User: The target is 6-pyruvoyl tetrahydrobiopterin synthase.

Target sequence: MFTLEKRFTFEASHCLHHHDSKCNRLHGHSYALVVEVTAEQLVLDGPKRGMVMDFDDITTYVRPLLVDYLDHHHLNDTLGTDSPTAEFIAYWAYKYLQAHLPHLSAVTVEETPTTRATYRPRPGARVLPNEGEDGHAATLR

Starting binder: QLPVMTLKPLIILRREKEGDTKYMYVRFKDEDGNIIDVKLEENKETEAYEYVLYNGKKYRLKEQ

Computed backbone of the complex, before any changes:
């Protein structure tokens, strides 16, 4: 089994709601997003021979996620949650990317240089898409 | 006791560190709907950006 990883960085903010029941503590971090793709075989023919996937294709699919939802954003708003933990961000990003990236196996979010959270569904697990982009999140409010 | 500024964060502009003090520049919307860009200062004890530095004054940040 072959695994590719590509690391992206983004700057974002979030608020904690669990202390005093109000969001009055704004946090900001330099995050990393690590996207993992796995495959049983390499490409056999053509200009991409010997690859699992072109890293530039990974970037192409991840860039809209970064631009529209993550980089320079307030994550409570763009991800539609009052608790955008590293775990939640990883799960949300997986759900976004699974529609575009074949062989997506995991998403990792690093909130600090020493802490990370990974979402890795079991092979064959059904992972539902995000609902917030087009109004589906209204059923979860 | 510091006066309060009630703001809604819109866009994170950048983060900055001067010595041991961390700052974050954020575009906010105020209670009147005006868009302002302000410098925030971290409270080292909580690691949150709890202070607004605006027009030479310091405020406690409250999110709308």
């Amino acid at each position: 089994m072959f695994t590719l990883e590509k690391r992206f960085t983004f700057e974002a903010s979030h608020c904690l709601h669990h202390h005093d029941s109000k969001c009055n503590r704004l946090h900001g971090h330099s995050y990393a997003l690590v996207v993992e793709v796995t495959a049983e075989q390499l490409v056999l023919d053509g200009p991409k021979r010997g690859m699992v996937m072109d890293f530039d294709d990974i970037t192409t699919y991840v860039r809209p996620l970064l631009v529209d939802y993550l980089d320079h954003h307030h994550l409570n708003d763009t991800l539609g949650t009052d608790s955008p933990t590293a775990e939640f961000i990883a799960y949300w990003a997986y759900k976004y990317l699974q529609a575009h990236l074949p062989h997506l196996s995991a998403v990792t979010v690093e909130e600090t240089p020493t802490t990370r959270a990974t979402y890795r569904p079991r092979p064959g697990a059904r992972v539902l898409p995000n609902e917030g982009e087009d109004g589906h999140a209204a059923t979860l409010r | 006791q510091l006066p309060v500024m009630t703001l809604k964060p819109l866009i994170i502009l950048r983060r900055e560190k001067e010595g041991d003090t961390k700052y974050m520049y954020v575009r906010f919307k105020d209670e009147d709907g005006n868009i302002i860009d302000v410098k925030l200062e971290e409270n080292k004890e909580t690691e949150a950006y709890e202070y607004v530095l605006y027009n030479g004054k310091k405020y406690r940040l409250k999110e709308q």

All structures and binding effects here are computed predictions, so experiments might show something different.

What does Tyr49Lys do in the binder's fourth strand?

Advisor: Tyr49Lys is predicted to weaken binding. It trades an aromatic ring for a flexible, positively charged chain. Neither version of the binder is placed reliably on the target, so contacts cannot explain the difference. The starting binder remains the parent sequence, on which the next substitution is made.

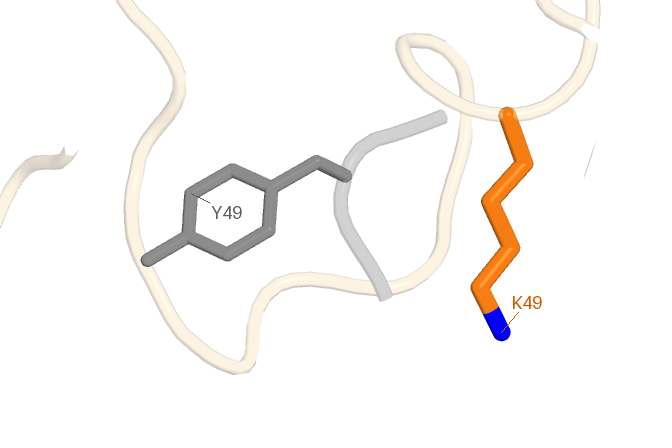
Tyr49Lys is shown with the old side chain in gray and the new in orange; target residues, blue in other close-ups, are too distant to appear. Here and below, any dashes link polar atoms that lie close in one sampled model; the description keeps to bonds found in a majority of the models.

User: What about Ala48Asn, one position earlier?

Advisor: With Ala48Asn, predicted binding is weaker. A small methyl group becomes a larger, polar amide, but the binder's position stays uncertain and the cause is unclear. Ala48 stays.

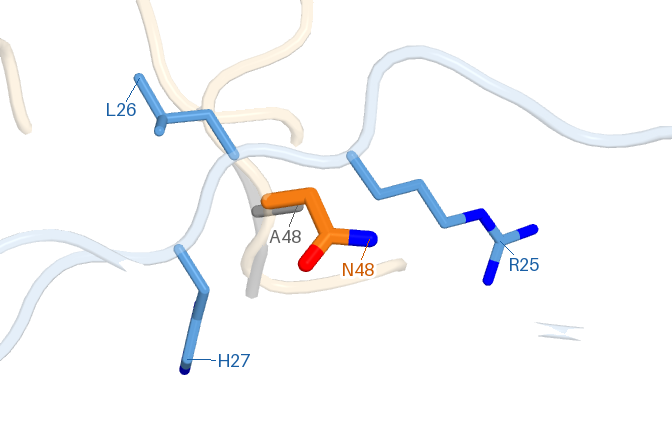
Ala48Asn is shown with target residues Arg25, Leu26 and His27.

User: And Arg15Lys, in the first strand?

Advisor: Arg15Lys leaves predicted binding about the same. The positive charge is preserved, though without a dependable model of either complex, this says little about what the side chain does. The parent sequence keeps Arg15.

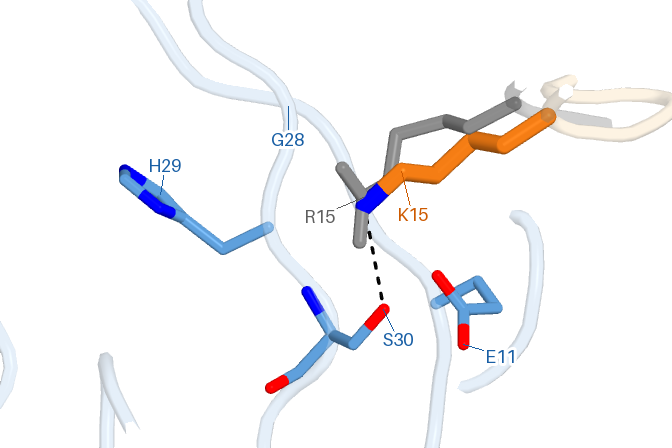
Arg15Lys appears beside target residues Glu11, Gly28, His29 and Ser30.

User: How does Tyr49Leu fare?

Advisor: Tyr49Leu is expected to reduce affinity, and it is dropped. Again there is no trustworthy binding arrangement to inspect. Since both a charged and an aliphatic replacement do worse, tyrosine's ring or hydroxyl may matter, either to the binder's fold or to the interface.

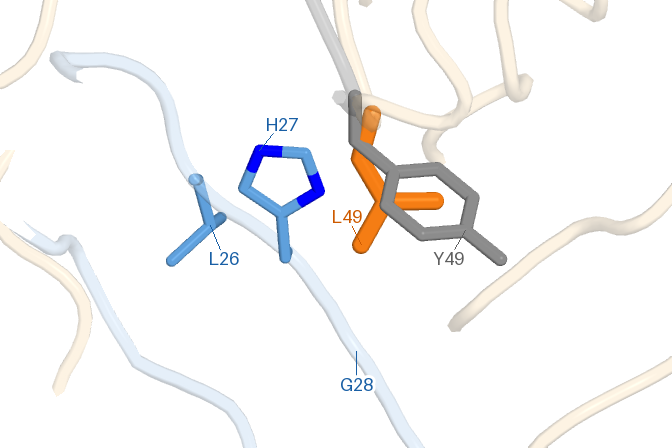
Tyr49Leu is shown with target residues Leu26, His27 and Gly28.

User: What happens with Ile12Leu, in the first strand?

Advisor: The Ile12Leu variant is predicted to bind more tightly. With isoleucine the binder has no well-defined position, whereas Leu12 lies against the target's Glu11, Ala12, Ser13 and His72. Its backbone also hydrogen-bonds with target His72, including a bond between the two main chains.

The two side chains are isomers, but leucine branches farther from the backbone. That shape may let the strand settle close enough to pair with the target loop. Leu12 joins the parent sequence.

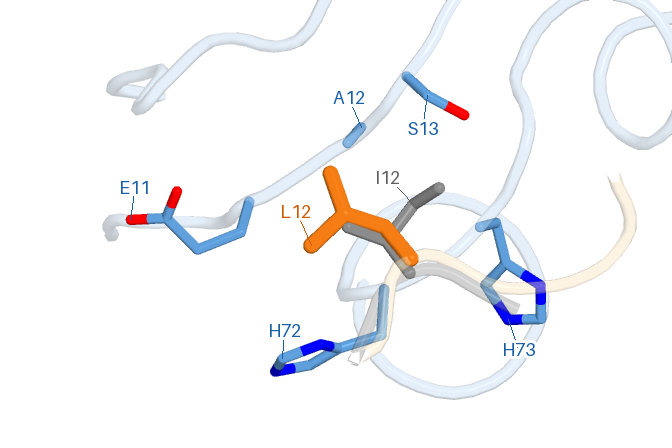
Ile12Leu appears among target residues Glu11, Ala12, Ser13, His72 and His73.

User: What does Lys62Gln do in the fifth strand?

Advisor: Lys62Gln has little effect on predicted affinity. The lysine makes no consistent contact with the target, and the glutamine only grazes target Asn24. This position seems too peripheral for the lost charge to matter, and Lys62 stays.

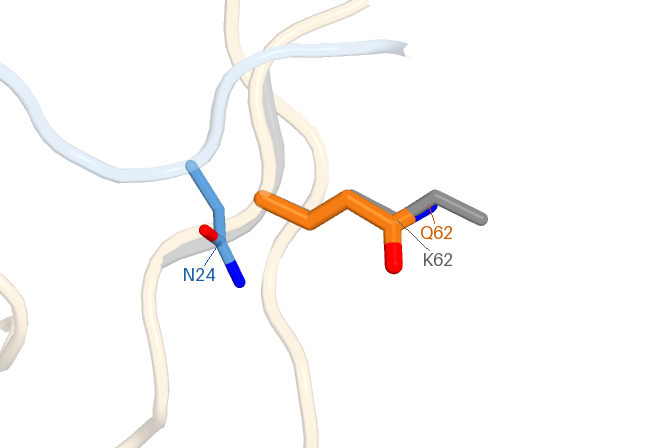
Lys62Gln is shown near target Asn24.

User: How about Arg15Pro?

Advisor: Arg15Pro is predicted to weaken binding greatly. In the parent sequence, Arg15 forms a salt bridge with target Glu11, rests against target Gly28 and His29, and hydrogen-bonds to target Ser30. With proline, the binder can no longer be placed with confidence.

Proline has neither arginine's charge nor its reach. It also lacks a backbone NH and tends to distort strands, so the damage may involve both contacts and fold. The substitution is discarded.

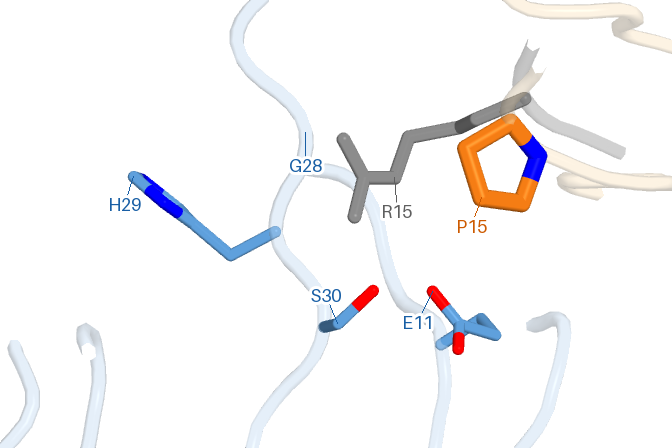
Arg15Pro is drawn with target residues Glu11, Gly28, His29 and Ser30.

User: What comes of Glu63Leu, in the fifth strand?

Advisor: Glu63Leu is expected to enhance affinity. The glutamate touches target Cys15, and the leucine keeps that contact while also reaching target Cys23 and Leu26. Elsewhere, binder Thr46 comes to rest against target Arg25.

Cysteines and a leucine offer a largely nonpolar surface, which probably suits a hydrocarbon side chain better than a carboxylate that prefers water. Leu63 is carried forward alongside Leu12.

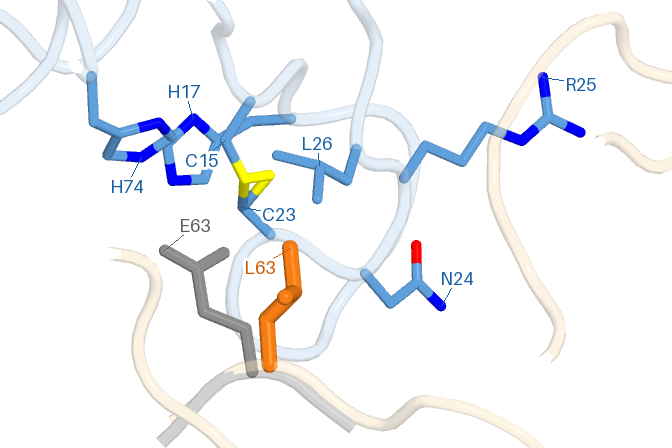
Glu63Leu is shown with target residues Cys15, His17, Cys23, Asn24, Arg25, Leu26 and His74.

User: And Ile11Arg, in the first strand?

Advisor: Predicted binding is stronger with Ile11Arg. Isoleucine only brushes target His72, while arginine makes fuller contact with it. Arginine's long chain and flat guanidinium group can lie along a ring, and no salt bridge appears, so the gain plausibly comes from reach and packing. Arg11 enters the parent sequence.

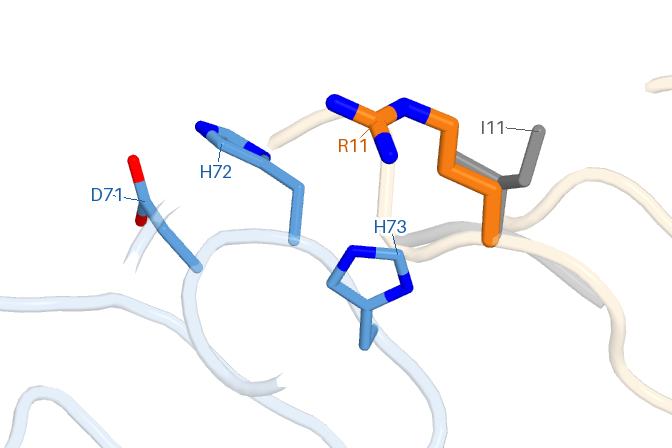
Ile11Arg appears beside target residues Asp71, His72 and His73.

User: What does the trial of Leu12Met show?

Advisor: The Leu12Met variant is predicted to bind about as well as the parent sequence. Methionine meets the same target residues, Glu11, Ala12, Ser13 and His72, and preserves the backbone hydrogen bonding to His72. Like leucine, it is hydrophobic and unbranched next to the backbone, which fits the idea that isoleucine's branching is the obstacle here. Leu12 stays.

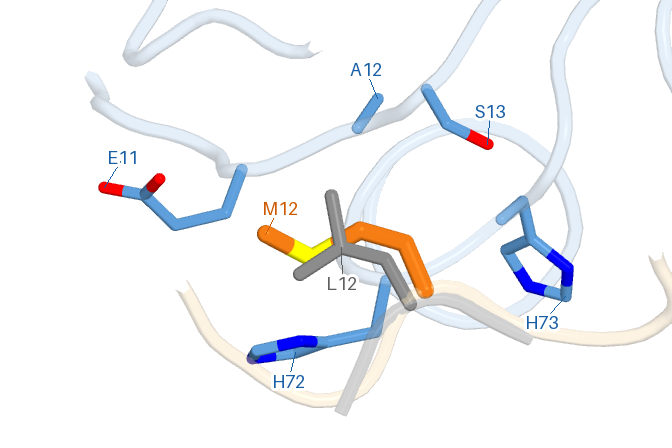
Leu12Met is drawn with target residues Glu11, Ala12, Ser13, His72 and His73.

User: How does Arg15Asn compare?

Advisor: The Arg15Asn variant is expected to be a weaker binder. Asparagine still hydrogen-bonds to target Glu11, but the salt bridge is gone, along with the contacts to target Gly28, His29 and Ser30. A short, neutral amide apparently does only part of the work of a long, charged side chain. The loss is smaller than with proline, and Arg15 is retained.

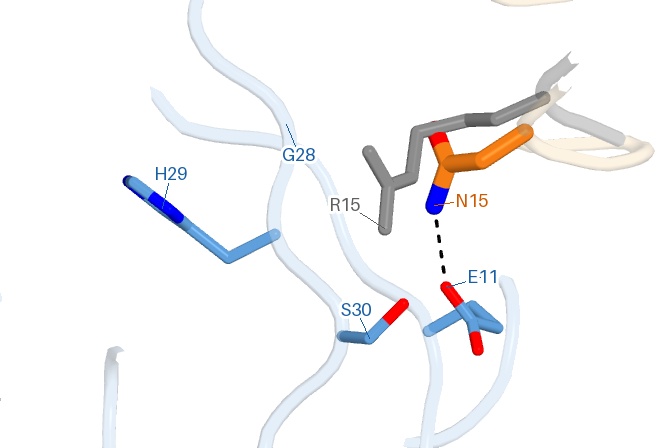
Arg15Asn is shown with target residues Glu11, Gly28, His29 and Ser30.

User: What about Glu47Asn, in the fourth strand?

Advisor: Predicted affinity is essentially unchanged by Glu47Asn. Both residues hydrogen-bond to target His27 through their backbone, which probably explains why a different length and charge make so little difference. The parent sequence keeps Glu47.

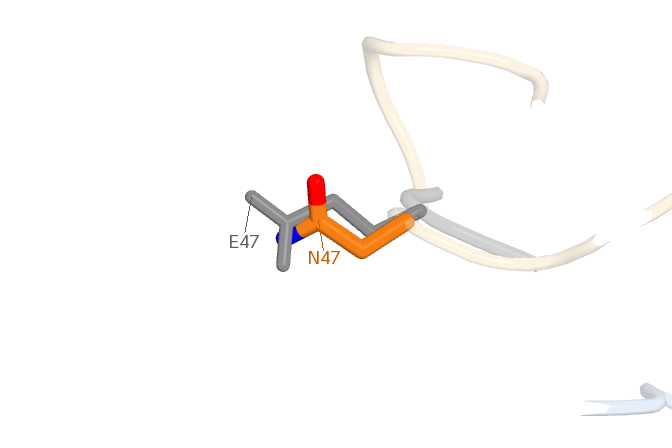
Glu47Asn is shown with no target residue close enough to be drawn.

User: What does Val26Met do in the binder's second strand?

Advisor: Val26Met is predicted to strengthen binding. Valine has no lasting contact with the target, whereas methionine reaches the target's Ser13 and Leu26. The longer, flexible side chain seems to span a gap that valine leaves open, adding nonpolar contact with residues that binder Met24 also touches. Met26 becomes part of the parent sequence.

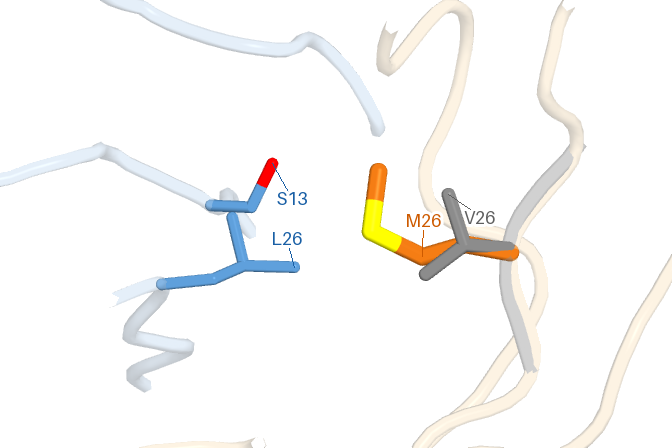
Val26Met appears with target residues Ser13 and Leu26.

User: And Glu50Thr, in the fourth strand?

Advisor: Glu50Thr makes no appreciable difference to predicted binding. The glutamate only skims target Arg25, and threonine has no persistent target contact. Despite their opposite charges, the glutamate and arginine form no salt bridge in the model, so there is probably little to lose. Glu50 stays.

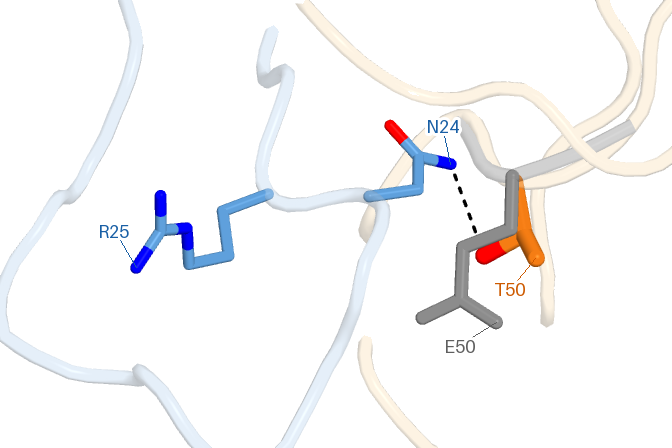
Glu50Thr is drawn near target residues Asn24 and Arg25.

User: What happens with Met24Val, in the second strand?

Advisor: The Met24Val variant is predicted to bind more weakly. Met24 sits against the target's Ser13, Leu26 and Gly28, and valine maintains none of these contacts. Binder Leu12 also loses its contact with target Glu11.

As at binder position 26, valine appears too short to reach the target from this strand, so being hydrophobic is not enough. Met24 is kept.

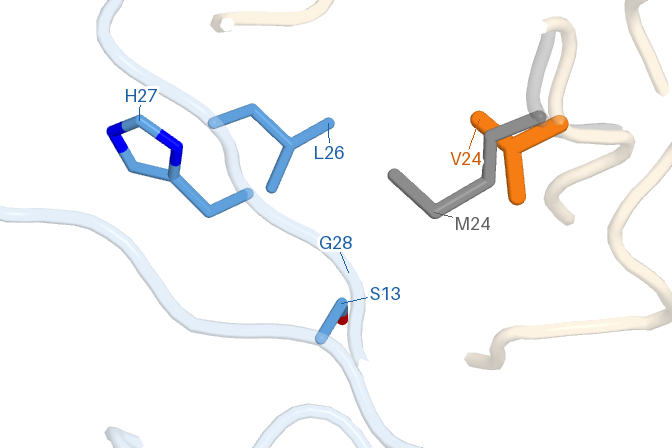
Met24Val is shown with target residues Ser13, Leu26, His27 and Gly28.

User: How does Ala48Tyr fare?

Advisor: Ala48Tyr is expected to reduce affinity. Tyrosine keeps alanine's contact with target Arg25 and adds target His27, while binder Tyr49 gains packing against target Leu26. However, the binder's Phe28, Leu61 and Leu63 all lose touch with that same leucine.

The bulky ring may shift the binder, gaining local contacts at the cost of a hydrophobic cluster. Asparagine also does worse here, consistent with a position that favors a small residue. Ala48 stays.

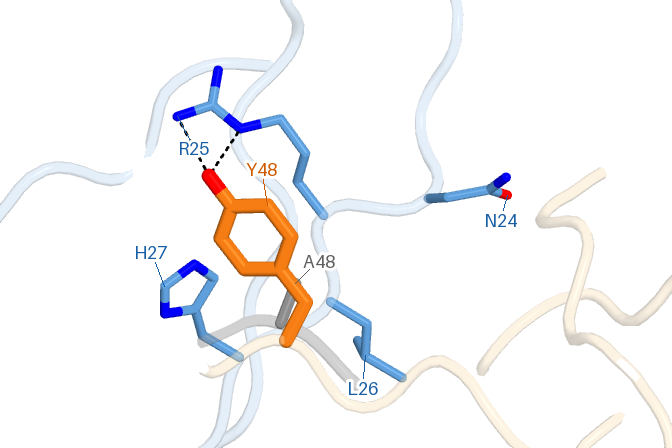
Ala48Tyr appears with target residues Asn24, Arg25, Leu26 and His27.

User: Which sequence is best overall?

Advisor: The best carries Ile11Arg, Ile12Leu, Val26Met and Glu63Leu. It is predicted to bind far more tightly than the starting binder, and its interface is modelled with confidence.

Best sequence: QLPVMTLKPLRLLRREKEGDTKYMYMRFKDEDGNIIDVKLEENKETEAYEYVLYNGKKYRLKLQ

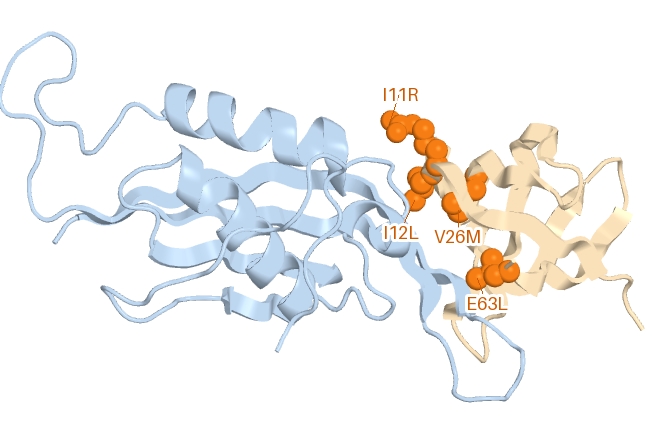
The whole complex is shown with the target in pale blue, the binder in pale orange and the side chains that differ from the start as orange spheres.

User: What does this target want from a binder?

Advisor: The predictions favor a hydrophobic cluster around target Leu26, made of the binder's Met24, Met26, Phe28, Leu61 and Leu63. Positions 24 and 26 benefit from methionine's reach, and position 63 from a nonpolar side chain that also meets target Cys15.

In the binder's first strand, they favor leucine or methionine at 12, where the backbone pairs with target His72, and arginine at 11 against the same histidine. Position 15 suits a long, positive side chain facing target Glu11. Arginine is the best-supported choice, since lysine is compared only in a binder of uncertain placement.

In the fourth strand, they favor a small residue at 48 and tyrosine at 49, which pairs its backbone with target Leu26 and lies against target His27. Binder Lys8 also forms a salt bridge with target Asp77, while binder Pro9 and Thr46 touch target His74 and Arg25 respectively, though no trial tests their importance.

The choices to avoid in the binder are isoleucine at 11 or 12, asparagine and especially proline at 15, valine at 24 or 26, larger residues at 48, lysine or leucine at 49, and glutamate at 63. Positions 47, 50 and 62 meet the target through the backbone or hardly at all, and each accepts the neutral polar replacement tried with little change in predicted binding.